Scientist: The target is a Pseudomonadota ABM domain-containing protein, or possibly one domain of it. Its site spans helices and a strand, mixing greasy side chains with acids and lysines. How does an antibody cover the greasy parts without stranding the charges?

Target sequence: MYVVTVEFVIKPSHLVAFLDAILENAESSLKEEPDCVHFDVCQSHEQPTHFFLYELYNSEMAFQEHLESKHYLEFIQTVGDWVESKEVKVWQRC

Starting antibody Fv: VH: QVQLQESGGDLVKPGGSLRLSCAASGFTFSSYRMNWVRQAPGKGLEWLSSISASGDTTNYADSVKGRFTISRDNAKNSLYLQMNSLRAEDTAVYYCARFQLTPTDGIPGDYWGQGTLVTVSS VL: QSALTQPPSASGSPGQSVTISCTGTSSDDDPLGIVSWYQQHPGKAPKLMIYEFFFRPSGVPDRFSGSKSGNTASLTVSGLQAEDEADYFCSSFDKDGFWVFGGGTKLTVL

This is the structural model for those sequences.
Amino acid sequence: MYVVTVEFVIKPSHLVAFLDAILENAESSLKEEPDCVHFDVCQSHEQPTHFFLYELYNSEMAFQEHLESKHYLEFIQTVGDWVESKEVKVWQRC
Amino acid sequence: QVQLQESGGDLVKPGGSLRLSCAASGFTFSSYRMNWVRQAPGKGLEWLSSISASGDTTNYADSVKGRFTISRDNAKNSLYLQMNSLRAEDTAVYYCARFQLTPTDGIPGDYWGQGTLVTVSS
Amino acid sequence: QSALTQPPSASGSPGQSVTISCTGTSSDDDPLGIVSWYQQHPGKAPKLMIYEFFFRPSGVPDRFSGSKSGNTASLTVSGLQAEDEADYFCSSFDKDGFWVFGGGTKLTVL
Repeated sequence: MYVVTVEFVIKPSHLVAFLDAILENAESSLKEEPDCVHFDVCQSHEQPTHFFLYELYNSEMAFQEHLESKHYLEFIQTVGDWVESKEVKVWQRC
Repeated sequence: QVQLQESGGDLVKPGGSLRLSCAASGFTFSSYRMNWVRQAPGKGLEWLSSISASGDTTNYADSVKGRFTISRDNAKNSLYLQMNSLRAEDTAVYYCARFQLTPTDGIPGDYWGQGTLVTVSS
Repeated sequence: QSALTQPPSASGSPGQSVTISCTGTSSDDDPLGIVSWYQQHPGKAPKLMIYEFFFRPSGVPDRFSGSKSGNTASLTVSGLQAEDEADYFCSSFDKDGFWVFGGGTKLTVL
């Protein structure tokens, strides 16, 4: 399993819109990508502007295909200016 | 130590053909889309073609469509560009490249070879 | 495929800010794809400076920033330094899986 974690910090004025967009991206990833196995969207209790994503893919190739998907490209176009910071890390599931 | 090494650039006459190769190492070649890009002397970069990780899908810029063919051999970690019906305006340094829209672990996912020179002249 | 238009040159003095534009040539039917920015010193391969319009990879100074408005992406270099003198290219990855590069901007530090 190829694990991807994403941390977002979002401008306060765009929290509701960002949540709608990332949940749509998560749903589309699970519906449209056979090799996207899991996609959690988490919001921090203490800092509502902070989000954590936990994503599972069957392979490194599957994640590369996700990055080229129409729903991912649309997500980036929609939310990019609302993001203060973004960190993407990859892991091997043990 | 991702490395991309192009070869096969040469001097050819207009209407001629040439095959470029790119040897890849330091990453799982079969997991990534690969690209050819060229840069004419004193000019900007021009994307020419890409091929999906599996090799099943290819894309071409209009300037080379029908004349150039991208291919790959995942068992050999190799990318190829077959260039036919060459024209003077195809004179350029040719690069193979791996592009990545979203870097991971803070590392840029874009890698370029050193380039190979193709000269098309009478 | 959209063409990308950049100014052929830009200049600034040390410590100043310079902004380089990258504009798609198409209407609403062919919108600007996802833009990246590259720095290229003479004889070197391009280095990624900005991805997805806005974000810096690790090791890129925070004086480099990206922005987007309508059909134009912009790269801003603040606190200009001598080593910033280079060619700067934008690229776009469109909905159909095509890459396009801008013609490049030669940045001169005065």

Colleague: The structures and binding changes we discuss all come from a computational model, not from observation. Numbering runs sequentially along each chain, and residues without a heavy-chain or light-chain label are the target's.

Scientist: What do light-chain E52Y and F54M, both in CDR-L2, do to the starting design?

Colleague: That mutant is much less likely to bind, by the model. Light-chain Glu52 forms a salt bridge with target Lys86. Tyrosine hydrogen-bonds to Lys86 and keeps the Tyr72 and Ile76 contacts, but offers no countercharge. Methionine trades the phenylalanine's packing on Gly80 and Asp81 for Val83. I suspect the lost charge pair, though the substitutions come together.

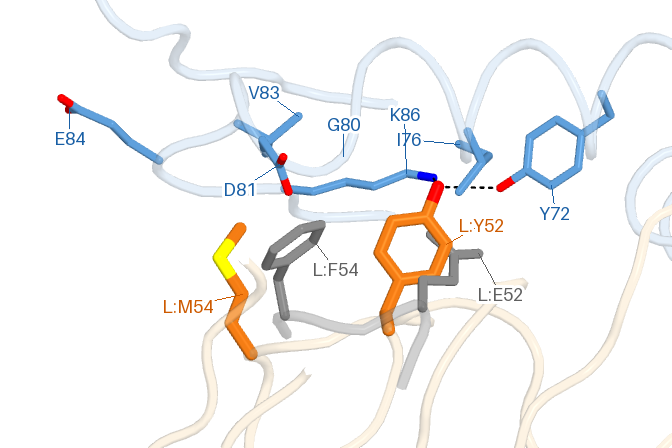
Light-chain E52Y and F54M near target Tyr72, Ile76, Asp81, Val83 and Lys86, with old side chains gray, new ones orange and target residues blue. In every panel, a dashed line is a polar contact in that particular model; a bond that most other predictions lack is treated as absent in the text.

Scientist: And heavy-chain R33K in CDR-H1 with light-chain F54A?

Colleague: The pair is predicted to be neutral, so the starting design stays. Lysine preserves the arginine's salt bridge with target Glu68, suggesting either positive side chain serves. Alanine gives up the packing on Gly80 and Asp81 at no apparent cost.

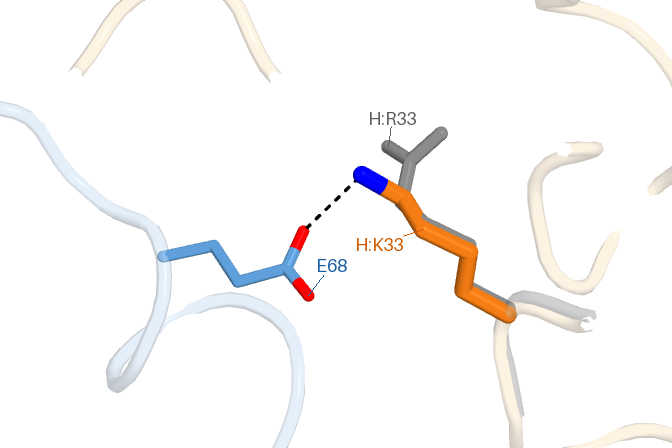
Heavy-chain R33K beside target Glu68.

Scientist: What about light-chain F55L in CDR-L2 with G97L in CDR-L3?

Colleague: They are expected to enhance affinity, and both carry forward. Light-chain Leu55 stays against target Lys86 but lets go of Val83. Light-chain Leu97 packs on Glu68, where glycine had no steady contact, while light-chain Phe93 leaves that residue. Heavy-chain Leu101 also gains Leu67. Better coverage of this helix may help, but neither substitution can claim the credit alone.

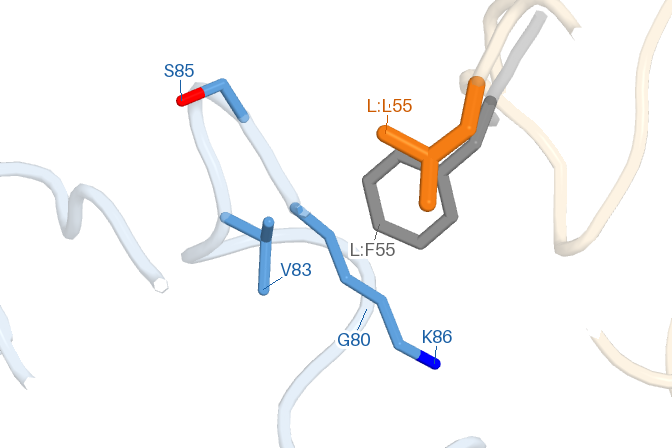
Light-chain F55L near target Gly80, Val83, Ser85 and Lys86.

Scientist: Suppose we add heavy-chain G106E in CDR-H3 and light-chain K95L in CDR-L3.

Colleague: This mutant comes out ahead in the prediction and becomes the best design so far. The glutamate packs on target Val90, which glycine did not hold. Light-chain Lys95 lay against Lys70, another positive residue, whereas leucine rests on Leu73 and Glu74. Heavy-chain Gln100 gains a hydrogen bond to Gln64, and heavy-chain Thr104 reaches Phe63. Added packing and relief of like charges are both plausible contributors.

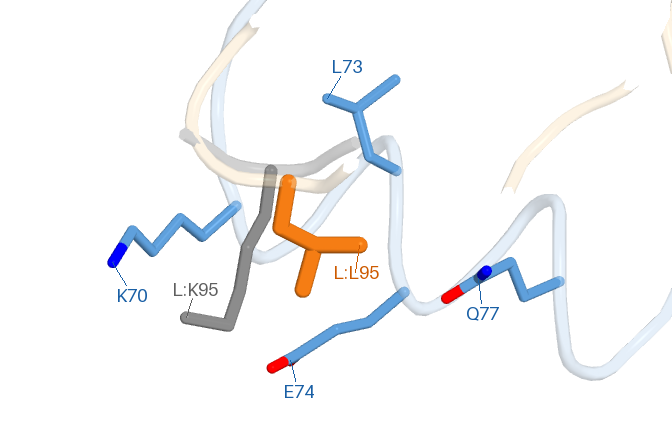
Light-chain K95L near target Lys70, Leu73, Glu74 and Gln77.

Scientist: How do heavy-chain S30R in CDR-H1 and light-chain F93L in CDR-L3 compare with that?

Colleague: They come out level in the prediction and are not kept. Arginine only grazes target Met61, as serine does. Leucine has a lighter hold on Leu73 than phenylalanine, and heavy-chain Leu101 moves from Leu67 and Glu68 to Tyr72. The model seems to tolerate that rearrangement.

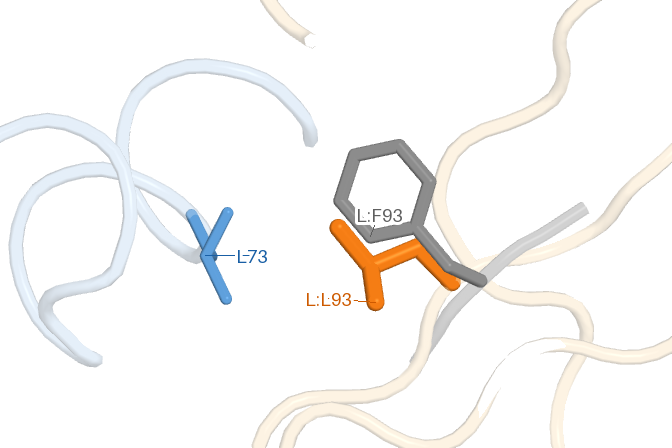
Light-chain F93L beside target Leu73.

Scientist: Next, heavy-chain Y32N in CDR-H1 with light-chain L55G?

Colleague: The calculation disfavors it. Asparagine retains the tyrosine's hydrogen bond to target Glu60 but loses its packing on Glu60 and Gln64. Glycine abandons Lys86, although light-chain Phe54 picks that residue up. The salt bridge from light-chain Asp96 to Lys70 also goes. Shrinking two side chains at once probably leaves the site less well covered.

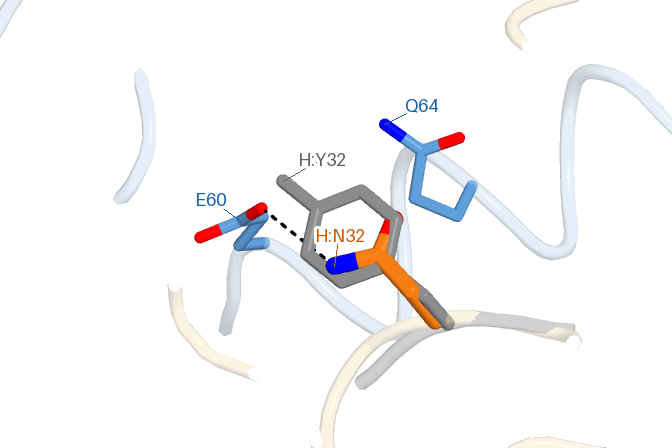
Heavy-chain Y32N near target Glu60 and Gln64.

Scientist: And light-chain I34V in CDR-L1 with L97R?

Colleague: The calculation has no preference, so nothing changes. Isoleucine spans target Leu73, Ile76 and Gln77, while the shorter valine holds only Ile76, perhaps the contact that matters most. Arginine might seem a natural partner for Glu68, yet it loses the leucine's packing there and forms no steady contact.

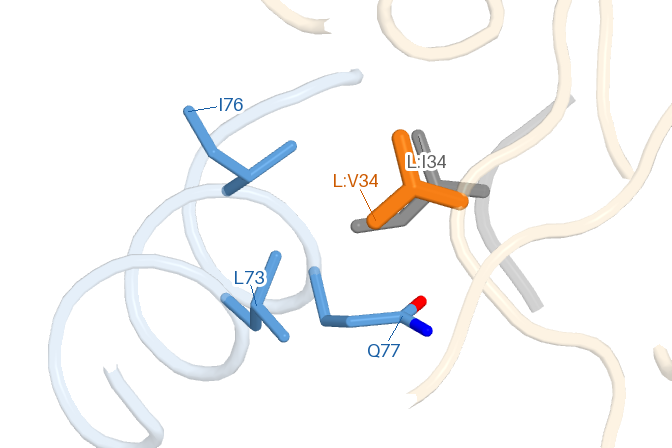
Light-chain I34V near target Leu73, Ile76 and Gln77.

Scientist: What happens with heavy-chain T102Y and D105F, both in CDR-H3?

Colleague: They are predicted to be strongly deleterious. Tyrosine keeps the threonine's contact with target Leu67 and its hydrogen bond to Tyr72, and adds Phe63, Lys86 and Val88. But heavy-chain Asp105 pairs backbone to backbone with Val88 and hydrogen-bonds to the Val90 backbone. Phenylalanine loses both bonds, lying instead on Tyr2, Val90, Trp91 and Gln92. Heavy-chain Glu106 also ends up near the like-charged Glu60. I infer that extra packing cannot replace the loop's fit along the strand.

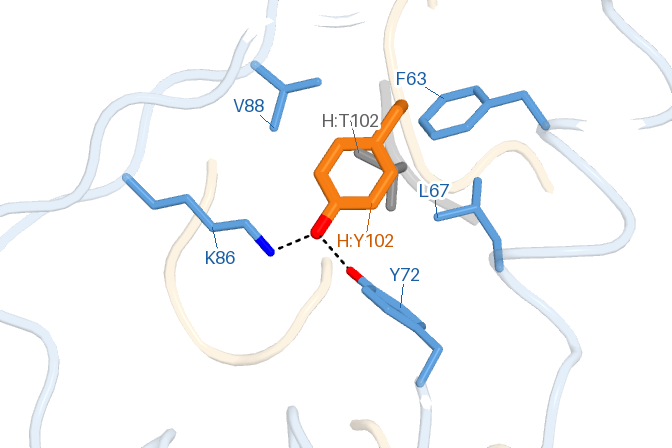
Heavy-chain T102Y near target Phe63, Leu67, Tyr72, Lys86 and Val88, with the old binder laid onto the new pose.

Scientist: How about light-chain G33T in CDR-L1 with F54K?

Colleague: Predicted affinity is about unchanged, and neither is adopted. Threonine makes a backbone hydrogen bond to target Gln77, which glycine only brushes. Lysine swaps aromatic packing for hydrogen bonds to the backbones of Asp81 and Val83, but sits near the positive Lys11. The gains and the repulsion may cancel.

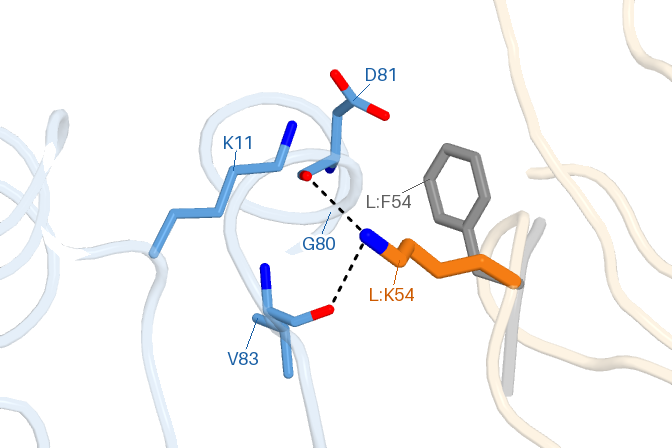
Light-chain F54K near target Lys11, Gly80, Asp81 and Val83.

Scientist: And light-chain F54Y with L97I?

Colleague: This mutant is about as likely to bind as the best design so far, by the model. Tyrosine covers target Gly80 and Asp81 just as phenylalanine does, with no hydrogen bond from its hydroxyl. Isoleucine loses the leucine's contact with Glu68, so that contact alone seems not to be decisive.

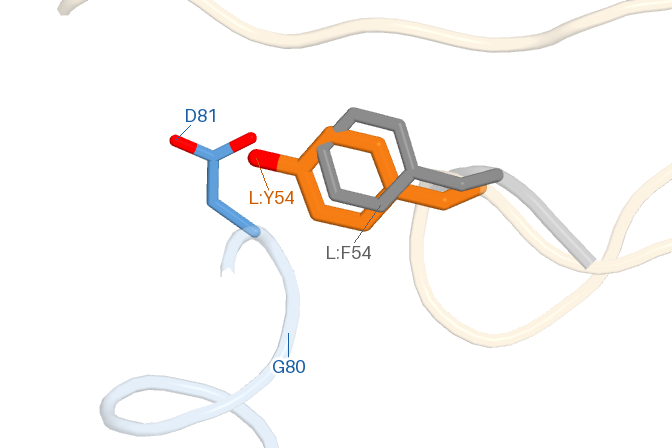
Light-chain F54Y beside target Gly80 and Asp81.

Scientist: What of heavy-chain Y32T with light-chain L95T?

Colleague: Together they are predicted to be neutral. The heavy-chain threonine loses the tyrosine's hold on target Glu60 and scarcely reaches Gln64, but heavy-chain Arg98 gains a salt bridge to Glu60, which may compensate. The light-chain threonine keeps Leu73 and exchanges Glu74 for Lys70, so a smaller uncharged residue appears workable there.

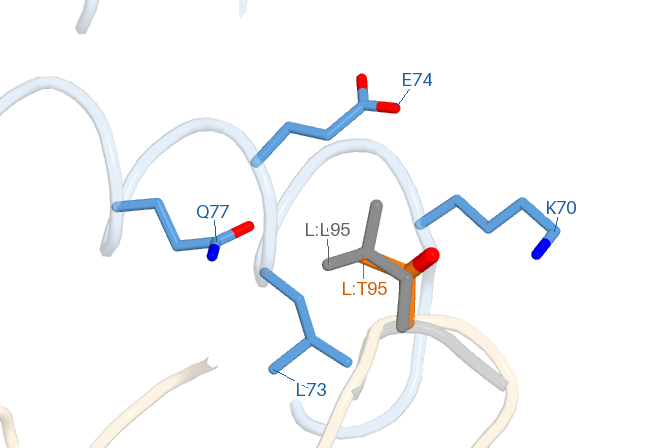
Light-chain L95T near target Lys70, Leu73, Glu74 and Gln77.

Scientist: What if light-chain I34V is paired with F93Y?

Colleague: It comes out even in the prediction. Valine releases target Leu73 but holds Ile76 and Gln77, and tyrosine rests on Leu73 as phenylalanine does. These conservative substitutions leave the hydrophobic patch covered, which probably explains the tie.

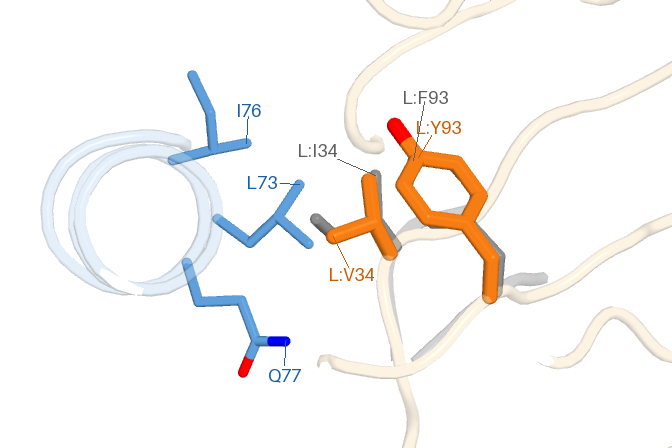
Light-chain I34V and F93Y near target Leu73, Ile76 and Gln77.

Scientist: And heavy-chain Q100V in CDR-H3 with light-chain F54S?

Colleague: They are expected to leave affinity much as it is. Valine cannot make the glutamine's hydrogen bond to target Gln64, so that bond looks dispensable. Serine only skims Gly80 and Val83, but light-chain Phe53 and Leu55 take up those respective contacts, perhaps making up for the missing ring.

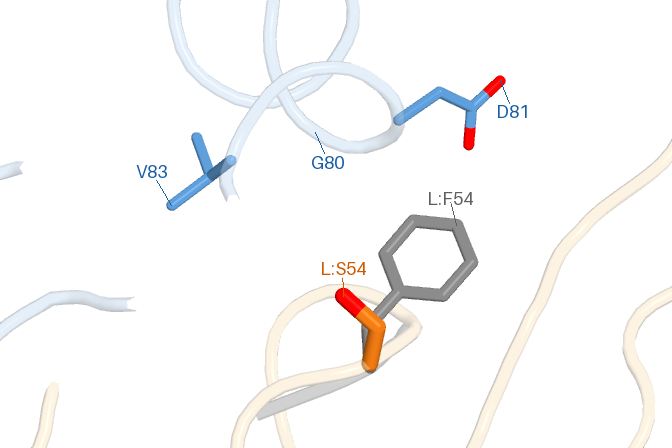
Light-chain F54S near target Gly80, Asp81 and Val83.

Scientist: How do heavy-chain A53V in CDR-H2 and T104Y in CDR-H3 fare?

Colleague: They come out behind in the prediction. Valine packs on target Met61 as alanine does. Tyrosine keeps the threonine's contacts with Phe63, Val88 and Val90 and adds a hydrogen bond to Gln64. However, neighboring heavy-chain Asp105 loses its backbone pairing with Val88 and its packing on Lys89. The bulky ring may pry the loop from the strand, though the valine could contribute too.

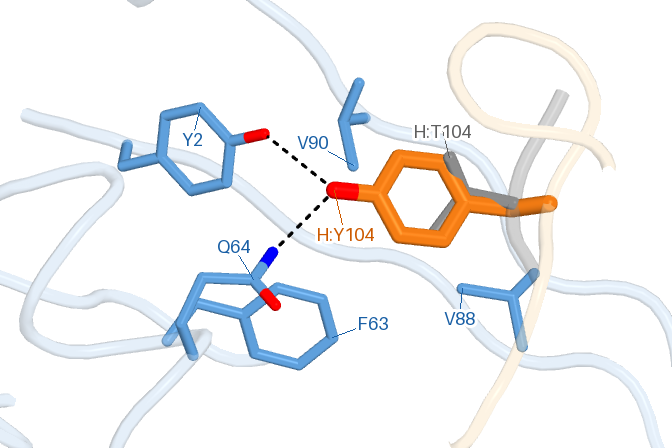
Heavy-chain T104Y near target Phe63, Gln64, Val88 and Val90.

Scientist: What about light-chain I34L with L97I?

Colleague: The calculation neither favors nor disfavors them. Leucine at light-chain position 34 retains Ile76 but drops Leu73 and Gln77, the latter passing to light-chain Phe53. The new isoleucine again misses Glu68. Every aliphatic residue tried at position 34 touches Ile76, which may be why they seem interchangeable.

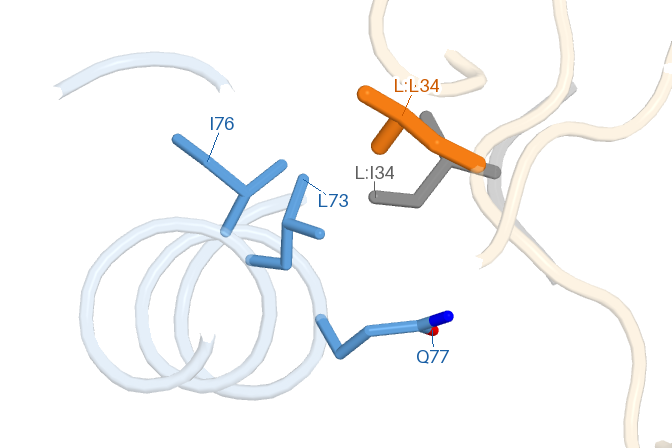
Light-chain I34L near target Leu73, Ile76 and Gln77.

Scientist: And heavy-chain T102R with light-chain L97R?

Colleague: That combination is expected to reduce affinity. The heavy-chain arginine packs on target Leu67, Tyr72, Lys86 and Val88, but loses the threonine's hydrogen bond to Tyr72 and puts a positive charge near Lys86. The light-chain arginine again finds no steady partner. Since it appeared in a neutral mutant earlier, heavy-chain T102R is the likelier cause.

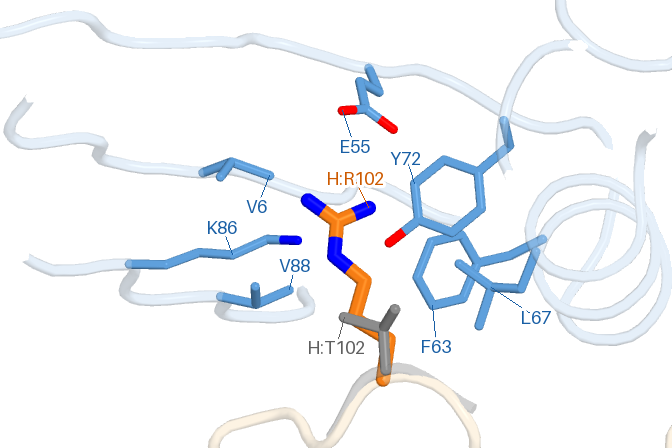
Heavy-chain T102R near target Leu67, Tyr72, Lys86 and Val88.

Scientist: What do light-chain E52Y and F93S do?

Colleague: They are strongly disfavored by the calculation. The pose shifts, and neither new residue holds a steady contact. The salt bridge to target Lys86 goes, along with packing on Ile76 and Leu73. Both mutants containing light-chain E52Y fall far behind in the prediction, which points to the glutamate, although it is never changed alone.

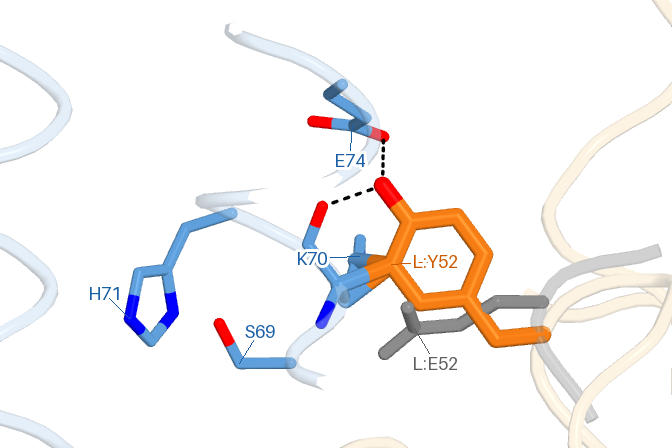
Light-chain E52Y with target Ser69, Lys70, His71 and Glu74, the old binder laid onto the new pose.

Scientist: Which design is best overall, then?

Colleague: The one carrying light-chain F55L, K95L and G97L with heavy-chain G106E. By the model it is far more likely to bind than the starting design, and its predicted interface is confident.

Final sequence: VH: QVQLQESGGDLVKPGGSLRLSCAASGFTFSSYRMNWVRQAPGKGLEWLSSISASGDTTNYADSVKGRFTISRDNAKNSLYLQMNSLRAEDTAVYYCARFQLTPTDEIPGDYWGQGTLVTVSS VL: QSALTQPPSASGSPGQSVTISCTGTSSDDDPLGIVSWYQQHPGKAPKLMIYEFFLRPSGVPDRFSGSKSGNTASLTVSGLQAEDEADYFCSSFDLDLFWVFGGGTKLTVL

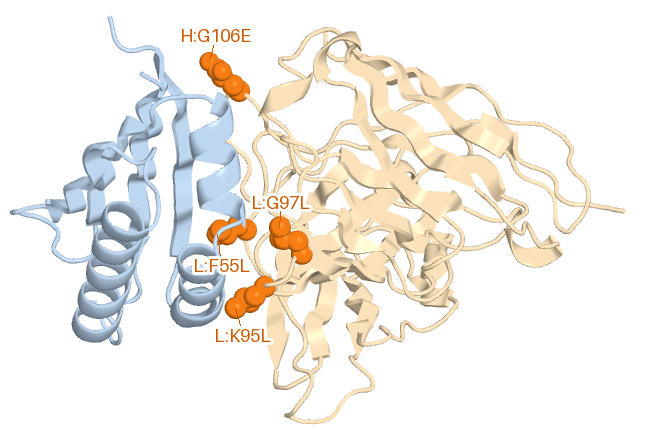
The whole final complex, with the target pale blue, the binder pale orange and side chains that differ from the start as orange spheres.

Scientist: So what does this target want from a binder?

Colleague: The predictions favor an acid at light-chain position 52 to meet target Lys86, and a CDR-H3 fitted along the strand, with compact threonines at heavy-chain 102 and 104 and heavy-chain Asp105 bonded to the backbones of Val88 and Val90. They accept arginine or lysine at heavy-chain 33 opposite Glu68, an aliphatic residue at light-chain 34 on Ile76, and an aromatic or leucine at light-chain 93 by Leu73.

The predicted gains come in pairs: leucines at light-chain 55 and 97, then an uncharged light-chain 95 on Leu73 with heavy-chain Glu106 on Val90. Light-chain 54 tolerates widely different side chains. The predictions argue against removing the countercharge to Lys86, putting a positive charge beside it, shrinking heavy-chain 32 and light-chain 55 together, or forcing bulky residues into the CDR-H3 stretch that meets the strand, even when they add contacts.